The starting design was an antibody Fv modelled against a mostly helical patch of a KTSC domain-containing protein from Weissella.

Target: MEWIPVVSSNLNAIYYDAADSTIYINFKNGTAYAYPNTSIELFNDLLSAPSKGQFHHLYIKHLPYRRIS

Starting design: VH: QVQLQQSGPELEKPGASVKISCKASGYTFTSYVMNWVKQSHGKSLEWIGLINPDSGYTSYNQKFRGKATLTVDKSSSTAYMDLLSLTSEDSAVYFCARFDPRTFSLAYWGSGTPVTVSS VL: DIELTQSPAIMSASPGEKVTMTCSASSSVDNMHWYQQKSGTSPKRWIYDTSKLASGVPGRFSGSGSGNSYSLTISSVEAEDDATYYCQQFDNLKTTFGSGTKVEIK

Predicted starting complex, target first:
């Protein structure tokens, strides 16, 4: 699937898979996480946020997740 | 339309506690971080803290740790702030305000709750 | 924590004058937001992301700046602009406000 590169101190790229309602985040340290049961609206807010690291901390970090790399 | 309806004015004695409410309508309550702001003497705005209503995550201004506690009730779409051990310095108007997640600005503000602590 | 210093604290202007107020940050910030508050009311978001006007804000208002220095300008003040204006930033999971600039319209 197609990762969207982002400008961030901590995040490298993000992606939303509508088929499984999941936000995917690739971090600059090489790790990647899946956040199931998340909306496209949350993803679009992340994509538009002025600091994606702060957005992740406020809205995403505490959600259920699965590490994928 | 987004509305933040705050509880009415409070008059308390030193040493008491008070719980202020902020009932949200017109949006999905759990999708947006709620902030609380103090305004003393009609001048300064001081940020107290924020809460994510979905996860319960909080961040506080260090000045208000031990003074303010932020909670939510998801079922009633209501944010709460408890102020403990009141002193005259706590006399102020207290606002809830919702973040715009795309800018981290405070797009919507409650009506304000005046708290007066008598000496 | 980042401190925001607003200047001037109070200013007077006559209708039609141009006014500019500043907000200085103790450390570089990415954006500045501005709020208008009239006596006895809640603040209203006025300018966000440094230069974008909130819905319903007259075109005579503008915002600019970067780094440590930001400004709000009213190109030709009107009586309804009599209010206090606050700047705000968010960084390191904390919000801070400036002390405000009160604009009095004669």
């Amino acid at each position: 699937m197609e990762w969207i590169p982002v400008v961030s101190s901590n995040l490298n790229a993000i992606y939303y898979d509508a088929a499984d309602s999941t936000i995917y985040i690739n971090f600059k340290n090489g790790t990647a996480y899946a956040y199931p049961n998340t909306s496209i609206e949350l993803f679009n807010d992340l994509l538009s946020a002025p600091s994606k690291g702060q957005f992740h901390h406020l809205y995403i970090k505490h959600l259920p997740y699965r590490r994928i790399s | 339309q987004v509305q933040l309806q705050q509880s009415g004015p409070e008059l308390e004695k030193p040493g008491a506690s008070v719980k202020i409410s902020c009932k949200a309508s017109g949006y999905t309550f759990t999708s947006y971080v709620m902030n609380w702001v103090k305004q003393s003497h009609g001048k300064s705005l001081e940020w107290i803290g924020l809460i994510n209503p979905d996860s319960g995550y909080t961040s506080y201004n260090q000045k208000f740790r031990g003074k303010a506690t932020l909670t939510v009730d998801k079922s009633s779409s209501t944010a709460y702030m408890d102020l403990l051990s009141l002193t005259s310095e706590d006399s102020a108007v207290y606002f809830c305000a919702r973040f715009d997640p795309r800018t981290f600005s405070l797009a919507y503000w409650g009506s304000g709750t005046p708290v007066t602590v008598s000496s | 924590d980042i401190e925001l210093t607003q200047s001037p604290a109070i200013m007077s202007a006559s209708p039609g004058e141009k006014v500019t107020m500043t907000c200085s940050a103790s450390s570089s910030v990415d954006n500045m937001h501005w709020y208008q508050q009239k006596s006895g009311t809640s603040p209203k978001r006025w300018i966000y992301d440094t230069s974008k006007l909130a819905s319903g804000v007259p075109g005579r208002f503008s915002g600019s700046g970067s780094g440590n220095s930001y400004s709000l300008t009213i190109s030709s003040v009107e009586a309804e602009d009599d209010a206090t204006y606050y700047c705000q930033q968010f960084d390191n999971l904390k919000t801070t406000f400036g002390s405000g600039t009160k604009v009095e319209i004669k």

Residues are numbered sequentially along each chain. VH P101 and R102, in CDR-H3, lay against target D45, while VH F104 covered target P50, Q54, F55 and L58. CDR-H2 reached target H57, L58 and H62, and CDR-L3 closed around target Q54. All structures and outcomes here were computed, not measured, with each effect judged by how a structure prediction rated the interface.

## Round 1: VL D91F

Predicted affinity fell sharply with VL D91F. The CDR-L3 aspartate had only grazed target Q54, yet the variant could not be placed confidently. So faint a contact does not explain the loss; perhaps the aspartate supported the loop's shape. The starting sequence remained the working design.

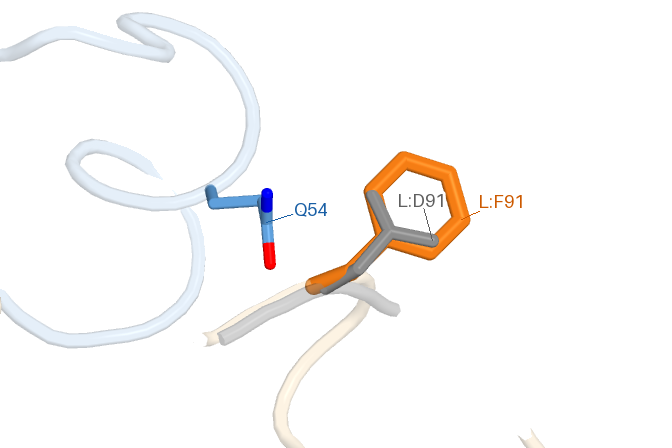
VL D91F laid onto the earlier pose, with the old side chain gray, the new one orange and target Q54 blue. These views use one predicted model apiece and draw its polar contacts as dashes; the text counts only contacts that most of the models share.

## Round 2: VL N31F

VL N31F ranked higher and became the working design. In CDR-L1, asparagine had hardly reached target P50, whereas phenylalanine rested on it, probably suiting proline's nonpolar ring. VH F104 also traded its contact with target L58 for one with S51.

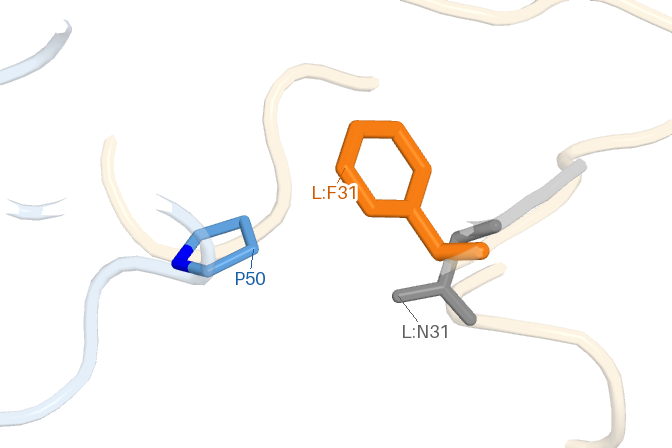
VL N31F beside target P50.

## Round 3: VL F90A

With VL F90A, predicted binding was far weaker. The CDR-L3 ring had lain against target Q54 and L58, and no reliable pose emerged without it. Alanine was probably too small to fill that space.

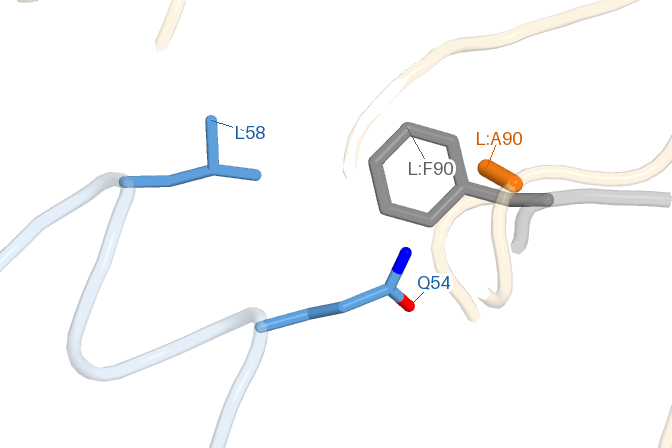
VL F90A with target Q54 and L58.

## Round 4: VH P101R

Predicted affinity rose with VH P101R, and the replacement was kept. Proline had touched target D45 and Y59. Arginine formed a salt bridge to D45 and lay along L42, F55 and Y59, suggesting that its charged tip and long stem both suited this patch.

Elsewhere, hydrogen bonds appeared from VH D54 to target H62 and from the VL F90 backbone to target Q54. VH F104 regained target L58, although VH L50, Y57 and F99 lost some packing.

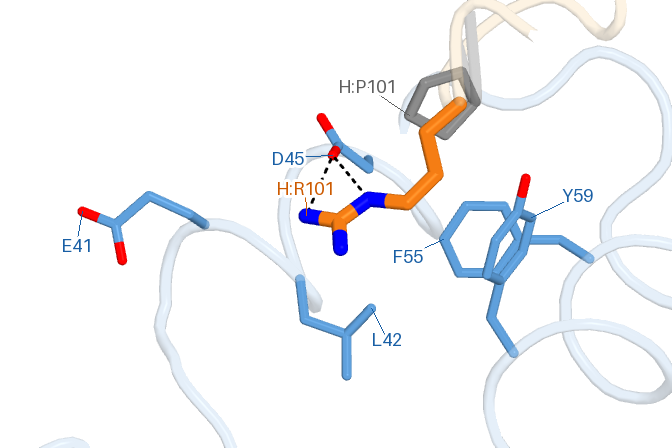
VH P101R among target E41, L42, D45, F55 and Y59.

## Round 5: VL F90N

VL F90N ranked far lower than the working design. Like alanine, asparagine left the complex without a trustworthy pose. A small polar amide presumably could not stand in for the ring against target Q54 and L58.

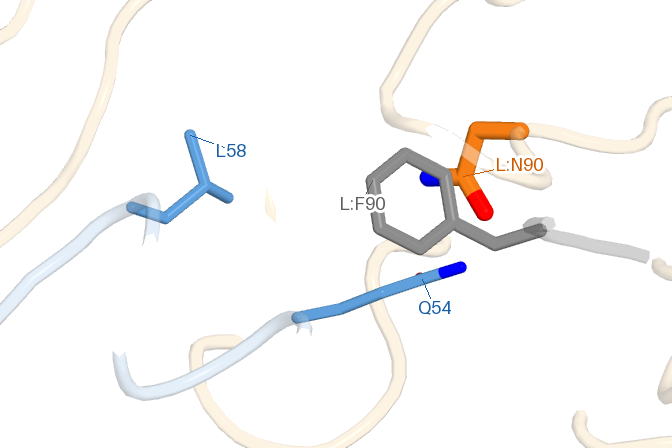
VL F90N near target Q54 and L58.

## Round 6: VH F104Y

Predicted affinity was lower with VH F104Y. Tyrosine still touched target P50 and L58 and hydrogen-bonded to the backbone of S51 and F55, but gave up packing against S51, Q54 and F55. VH R101 also lost target F55. The new hydrogen bonds apparently did not repay the disturbed fit.

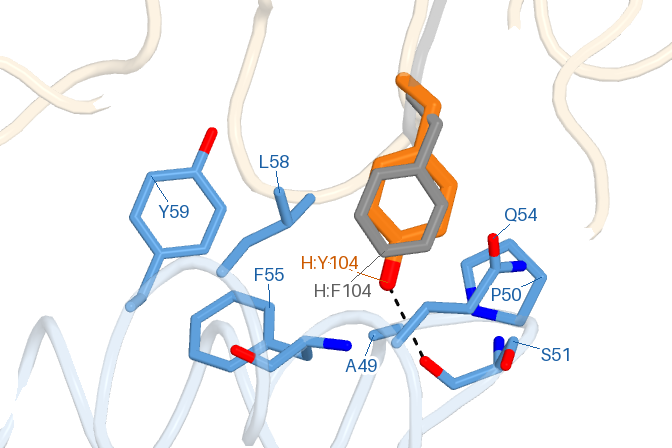
VH F104Y amid target P50, S51, Q54, F55 and L58.

## Round 7: VH Y57F

VH Y57F left predicted affinity about the same and was not adopted. Either ring at this CDR-H2 position sat against target H57 and L58, so the hydroxyl seemed to add little.

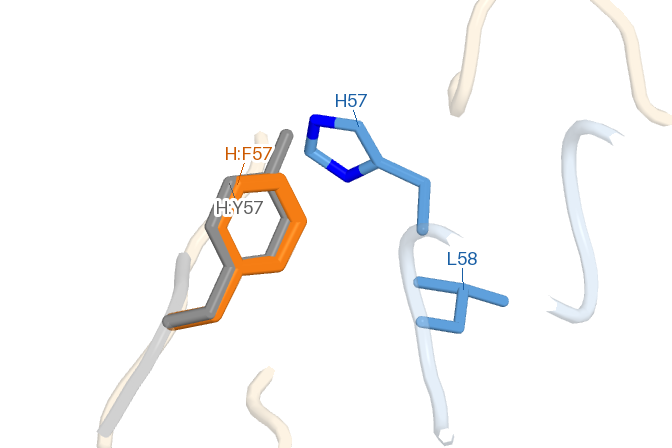
VH Y57F against target H57 and L58.

## Round 8: VH N52D

Predicted binding became much weaker with VH N52D. The CDR-H2 asparagine had hydrogen-bonded to the backbone of target L58, while aspartate merely skimmed L58 and H62. Aspartate lacks the amide's hydrogen-bond donor, a likely reason that bond vanished. VH Y57 also lost target L58, and VH F104 lost target P50.

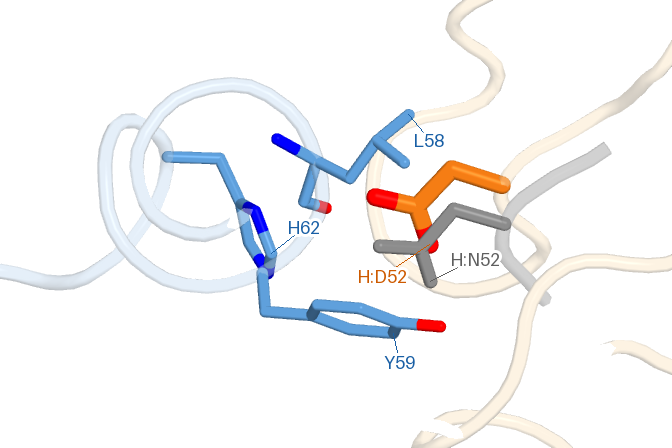
VH N52D with target L58, Y59 and H62.

## Round 9: VH Y57W and VL F90W

Together, VH Y57W and VL F90W ranked far lower. VH W57 still met target H57 and L58. VL W90 still met target Q54 and L58, hydrogen-bonding to Q54 through its side chain instead of its backbone. These similar contacts leave the drop unexplained, though either larger ring may have fitted poorly.

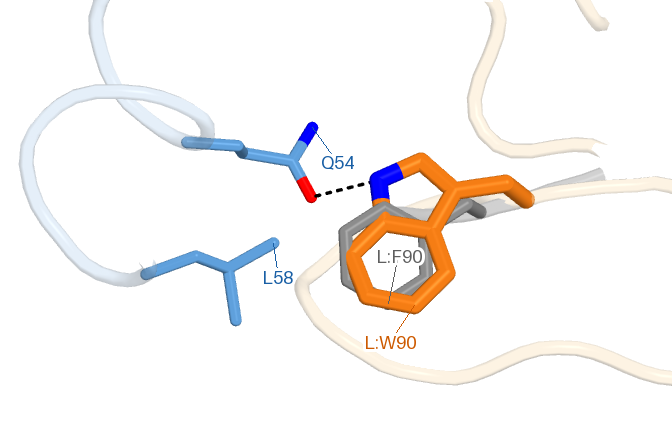
VL F90W beside target Q54 and L58.

## Round 10: VH R101H and F104S

Pairing VH R101H with VH F104S sent predicted affinity much lower, and no dependable pose was found. The shorter side chains plausibly sacrificed both the salt bridge to target D45 and the aromatic cover over target P50, F55 and L58, but their effects could not be separated.

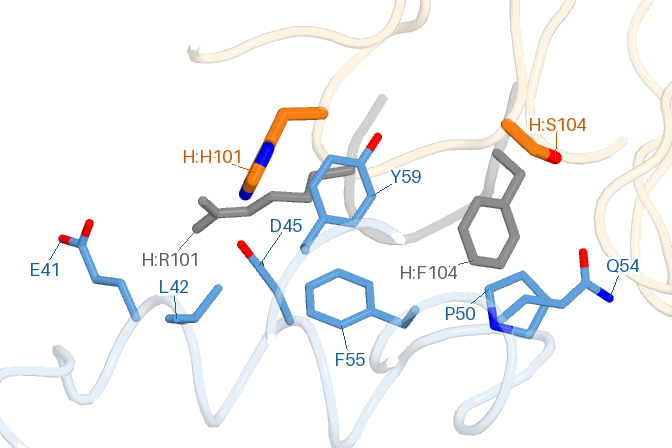
VH R101H and F104S with target L42, D45, P50, Q54, F55 and Y59.

## Round 11: VH F99W

VH F99W was expected to reduce affinity. This CDR-H3 phenylalanine had only brushed target L58 and Y59. Tryptophan settled against L58, but VH F104 lost that same residue and the VL F90 backbone lost its bond to target Q54. The added bulk may have displaced more useful neighbours.

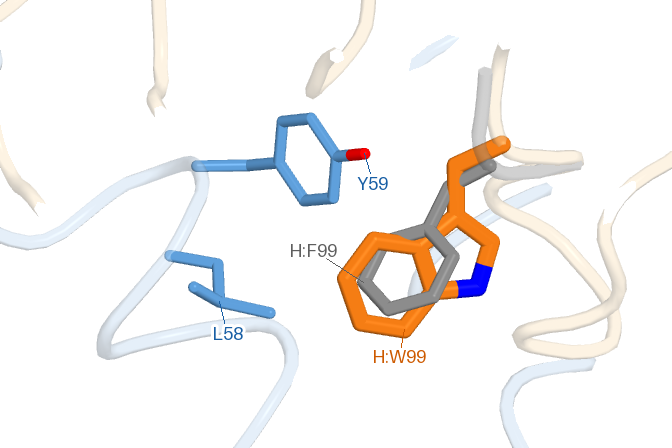
VH F99W near target L58 and Y59.

## Round 12: VL D49E and L93F

Predicted affinity fell when VL D49E and VL L93F were combined. Glutamate in CDR-L2 stayed at the fringe of target P50, and phenylalanine in CDR-L3 kept leucine's contacts with target Q54, H57 and L58. The VL F90 backbone bond to target Q54 disappeared, but neither replacement could be singled out.

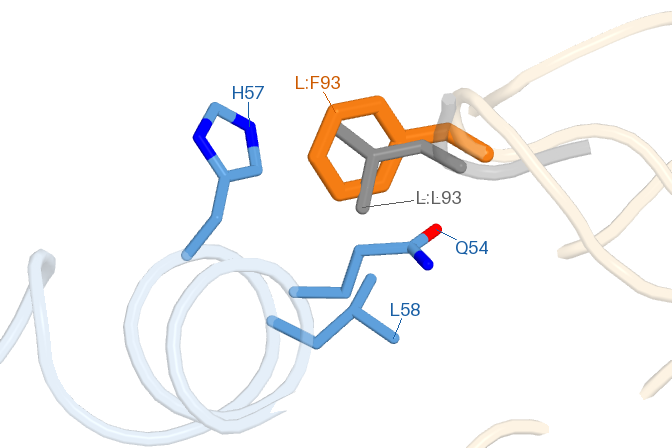
VL L93F with target Q54, H57 and L58.

## Round 13: VH N52R

The design carrying VH N52R ranked far lower. Arginine preserved the bond to the target L58 backbone and added packing there, but VH D54 and S55 lost target H62, and VH Y57 lost target H57. Taken with the aspartate result, this suggested a need for a donor compact enough to leave CDR-H2 undisturbed.

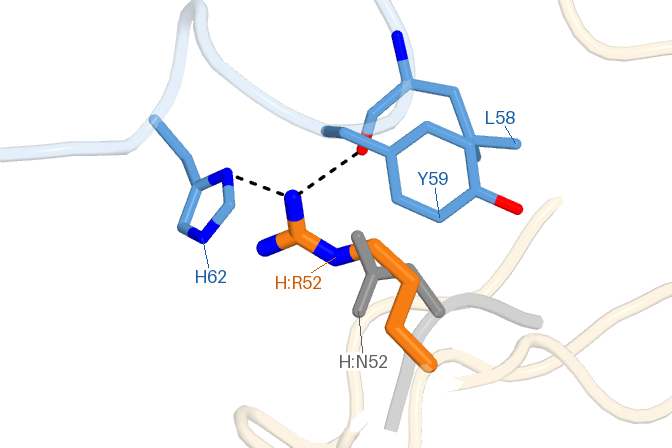
VH N52R beside target L58, Y59 and H62.

## Round 14: VH R101K and R102E

Predicted binding was far weaker with VH R101K plus VH R102E. Lysine kept a salt bridge to target D45 but no longer reached L42. Glutamate lost the bridge VH R102 had made to D45 and only grazed target S48 and P50. Repulsion between the acids is plausible, though the lysine may also have contributed.

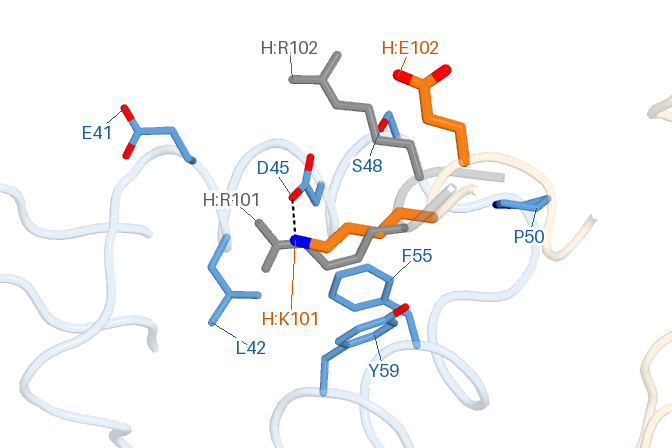
VH R101K and R102E among target L42, D45, S48, P50, F55 and Y59.

## Round 15: VL F31I

VL F31I ranked about level with the working design, so phenylalanine stayed. Isoleucine also leaned on target P50, implying that a nonpolar surface mattered more than aromaticity. The VL F90 backbone bond to target Q54 was lost here without evident cost.

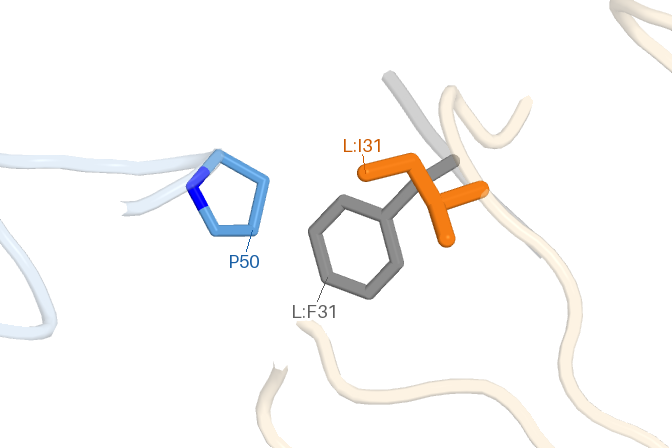
VL F31I next to target P50.

## Round 16: VH T103D

Predicted affinity was higher with VH T103D, which joined the working design. In CDR-H3, threonine had scarcely met target P50, while aspartate sat against it. The closer fit may have helped, although contact with proline does not explain why a negative charge would suit this spot.

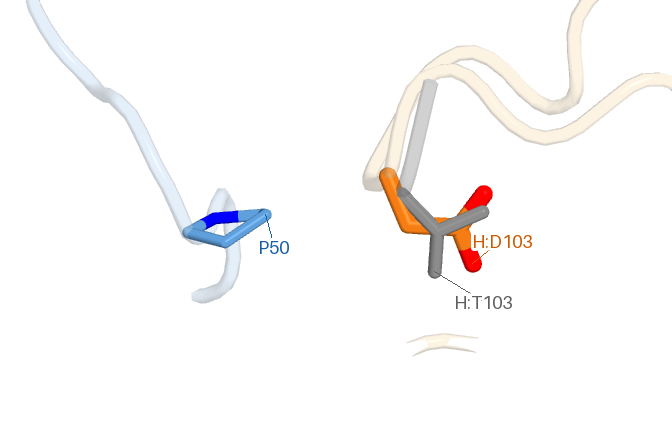
VH T103D beside target P50.

## Round 17: VH Y57F and D100R

VH Y57F with VH D100R made predicted binding stronger, and both were carried forward. Phenylalanine kept the contacts with target H57 and L58. Neither residue at VH 100 touched the target consistently, but VH R102 gained packing against target S48. Since Y57F alone had been neutral earlier, arginine may have acted indirectly through CDR-H3, though it was never tried alone.

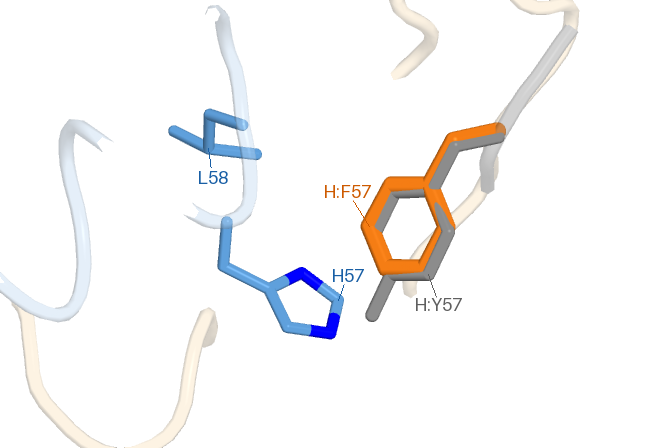
VH Y57F with target H57 and L58.

## Round 18: VH D54G and R101L

With VH D54G and VH R101L, predicted affinity fell steeply. Glycine gave up the hydrogen bond to target H62. Leucine still touched target D45, F55 and Y59, but lost L42 and the salt bridge. Either missing polar interaction could have mattered, and the pair was discarded.

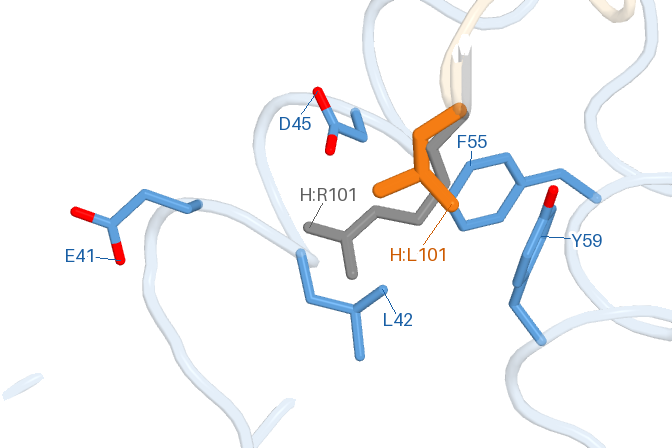
VH R101L among target E41, L42, D45, F55 and Y59.

## The resulting design

The best design carried VH Y57F, D100R, P101R and T103D with VL N31F. It ranked far higher than the start, and its interface was predicted with confidence.

Final design: VH: QVQLQQSGPELEKPGASVKISCKASGYTFTSYVMNWVKQSHGKSLEWIGLINPDSGFTSYNQKFRGKATLTVDKSSSTAYMDLLSLTSEDSAVYFCARFRRRDFSLAYWGSGTPVTVSS VL: DIELTQSPAIMSASPGEKVTMTCSASSSVDFMHWYQQKSGTSPKRWIYDTSKLASGVPGRFSGSGSGNSYSLTISSVEAEDDATYYCQQFDNLKTTFGSGTKVEIK

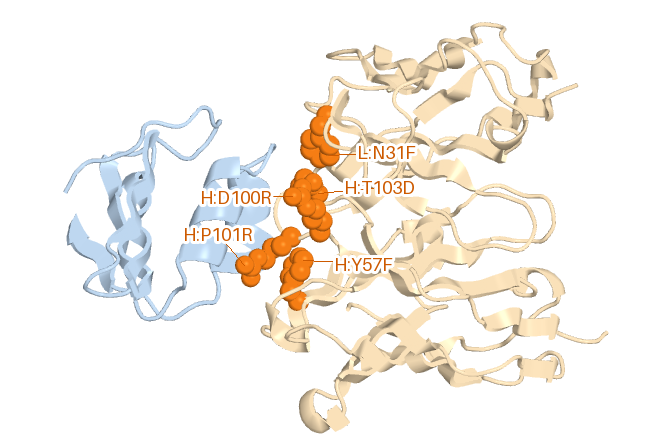
The whole final complex, with the target pale blue, the binder pale orange and side chains that differ from the start as orange spheres.

## What this target wants

The predictions favored arginines at VH 101 and 102 around target D45, with the first also spanning L42, F55 and Y59. They favored phenylalanines at VH 104 and VL 90 over target Q54 and L58, alongside VL L93 and the CDR-L3 backbone bonds to Q54. Target P50 was best served by phenylalanine or isoleucine at VL 31 and aspartate at VH 103.

In CDR-H2, the preferred arrangement had a compact donor, VH N52, at the target L58 backbone, with VH D54 beside target H62 and phenylalanine or tyrosine at VH 57.

The predictions argued against shrinking VL 90, adding a hydroxyl at VH 104, putting aspartate or arginine at VH 52, and adding aromatic bulk at VH 99 or VL 91. Less directly, paired replacements cautioned against tryptophans at VH 57 and VL 90, and against giving up positive charge near target D45.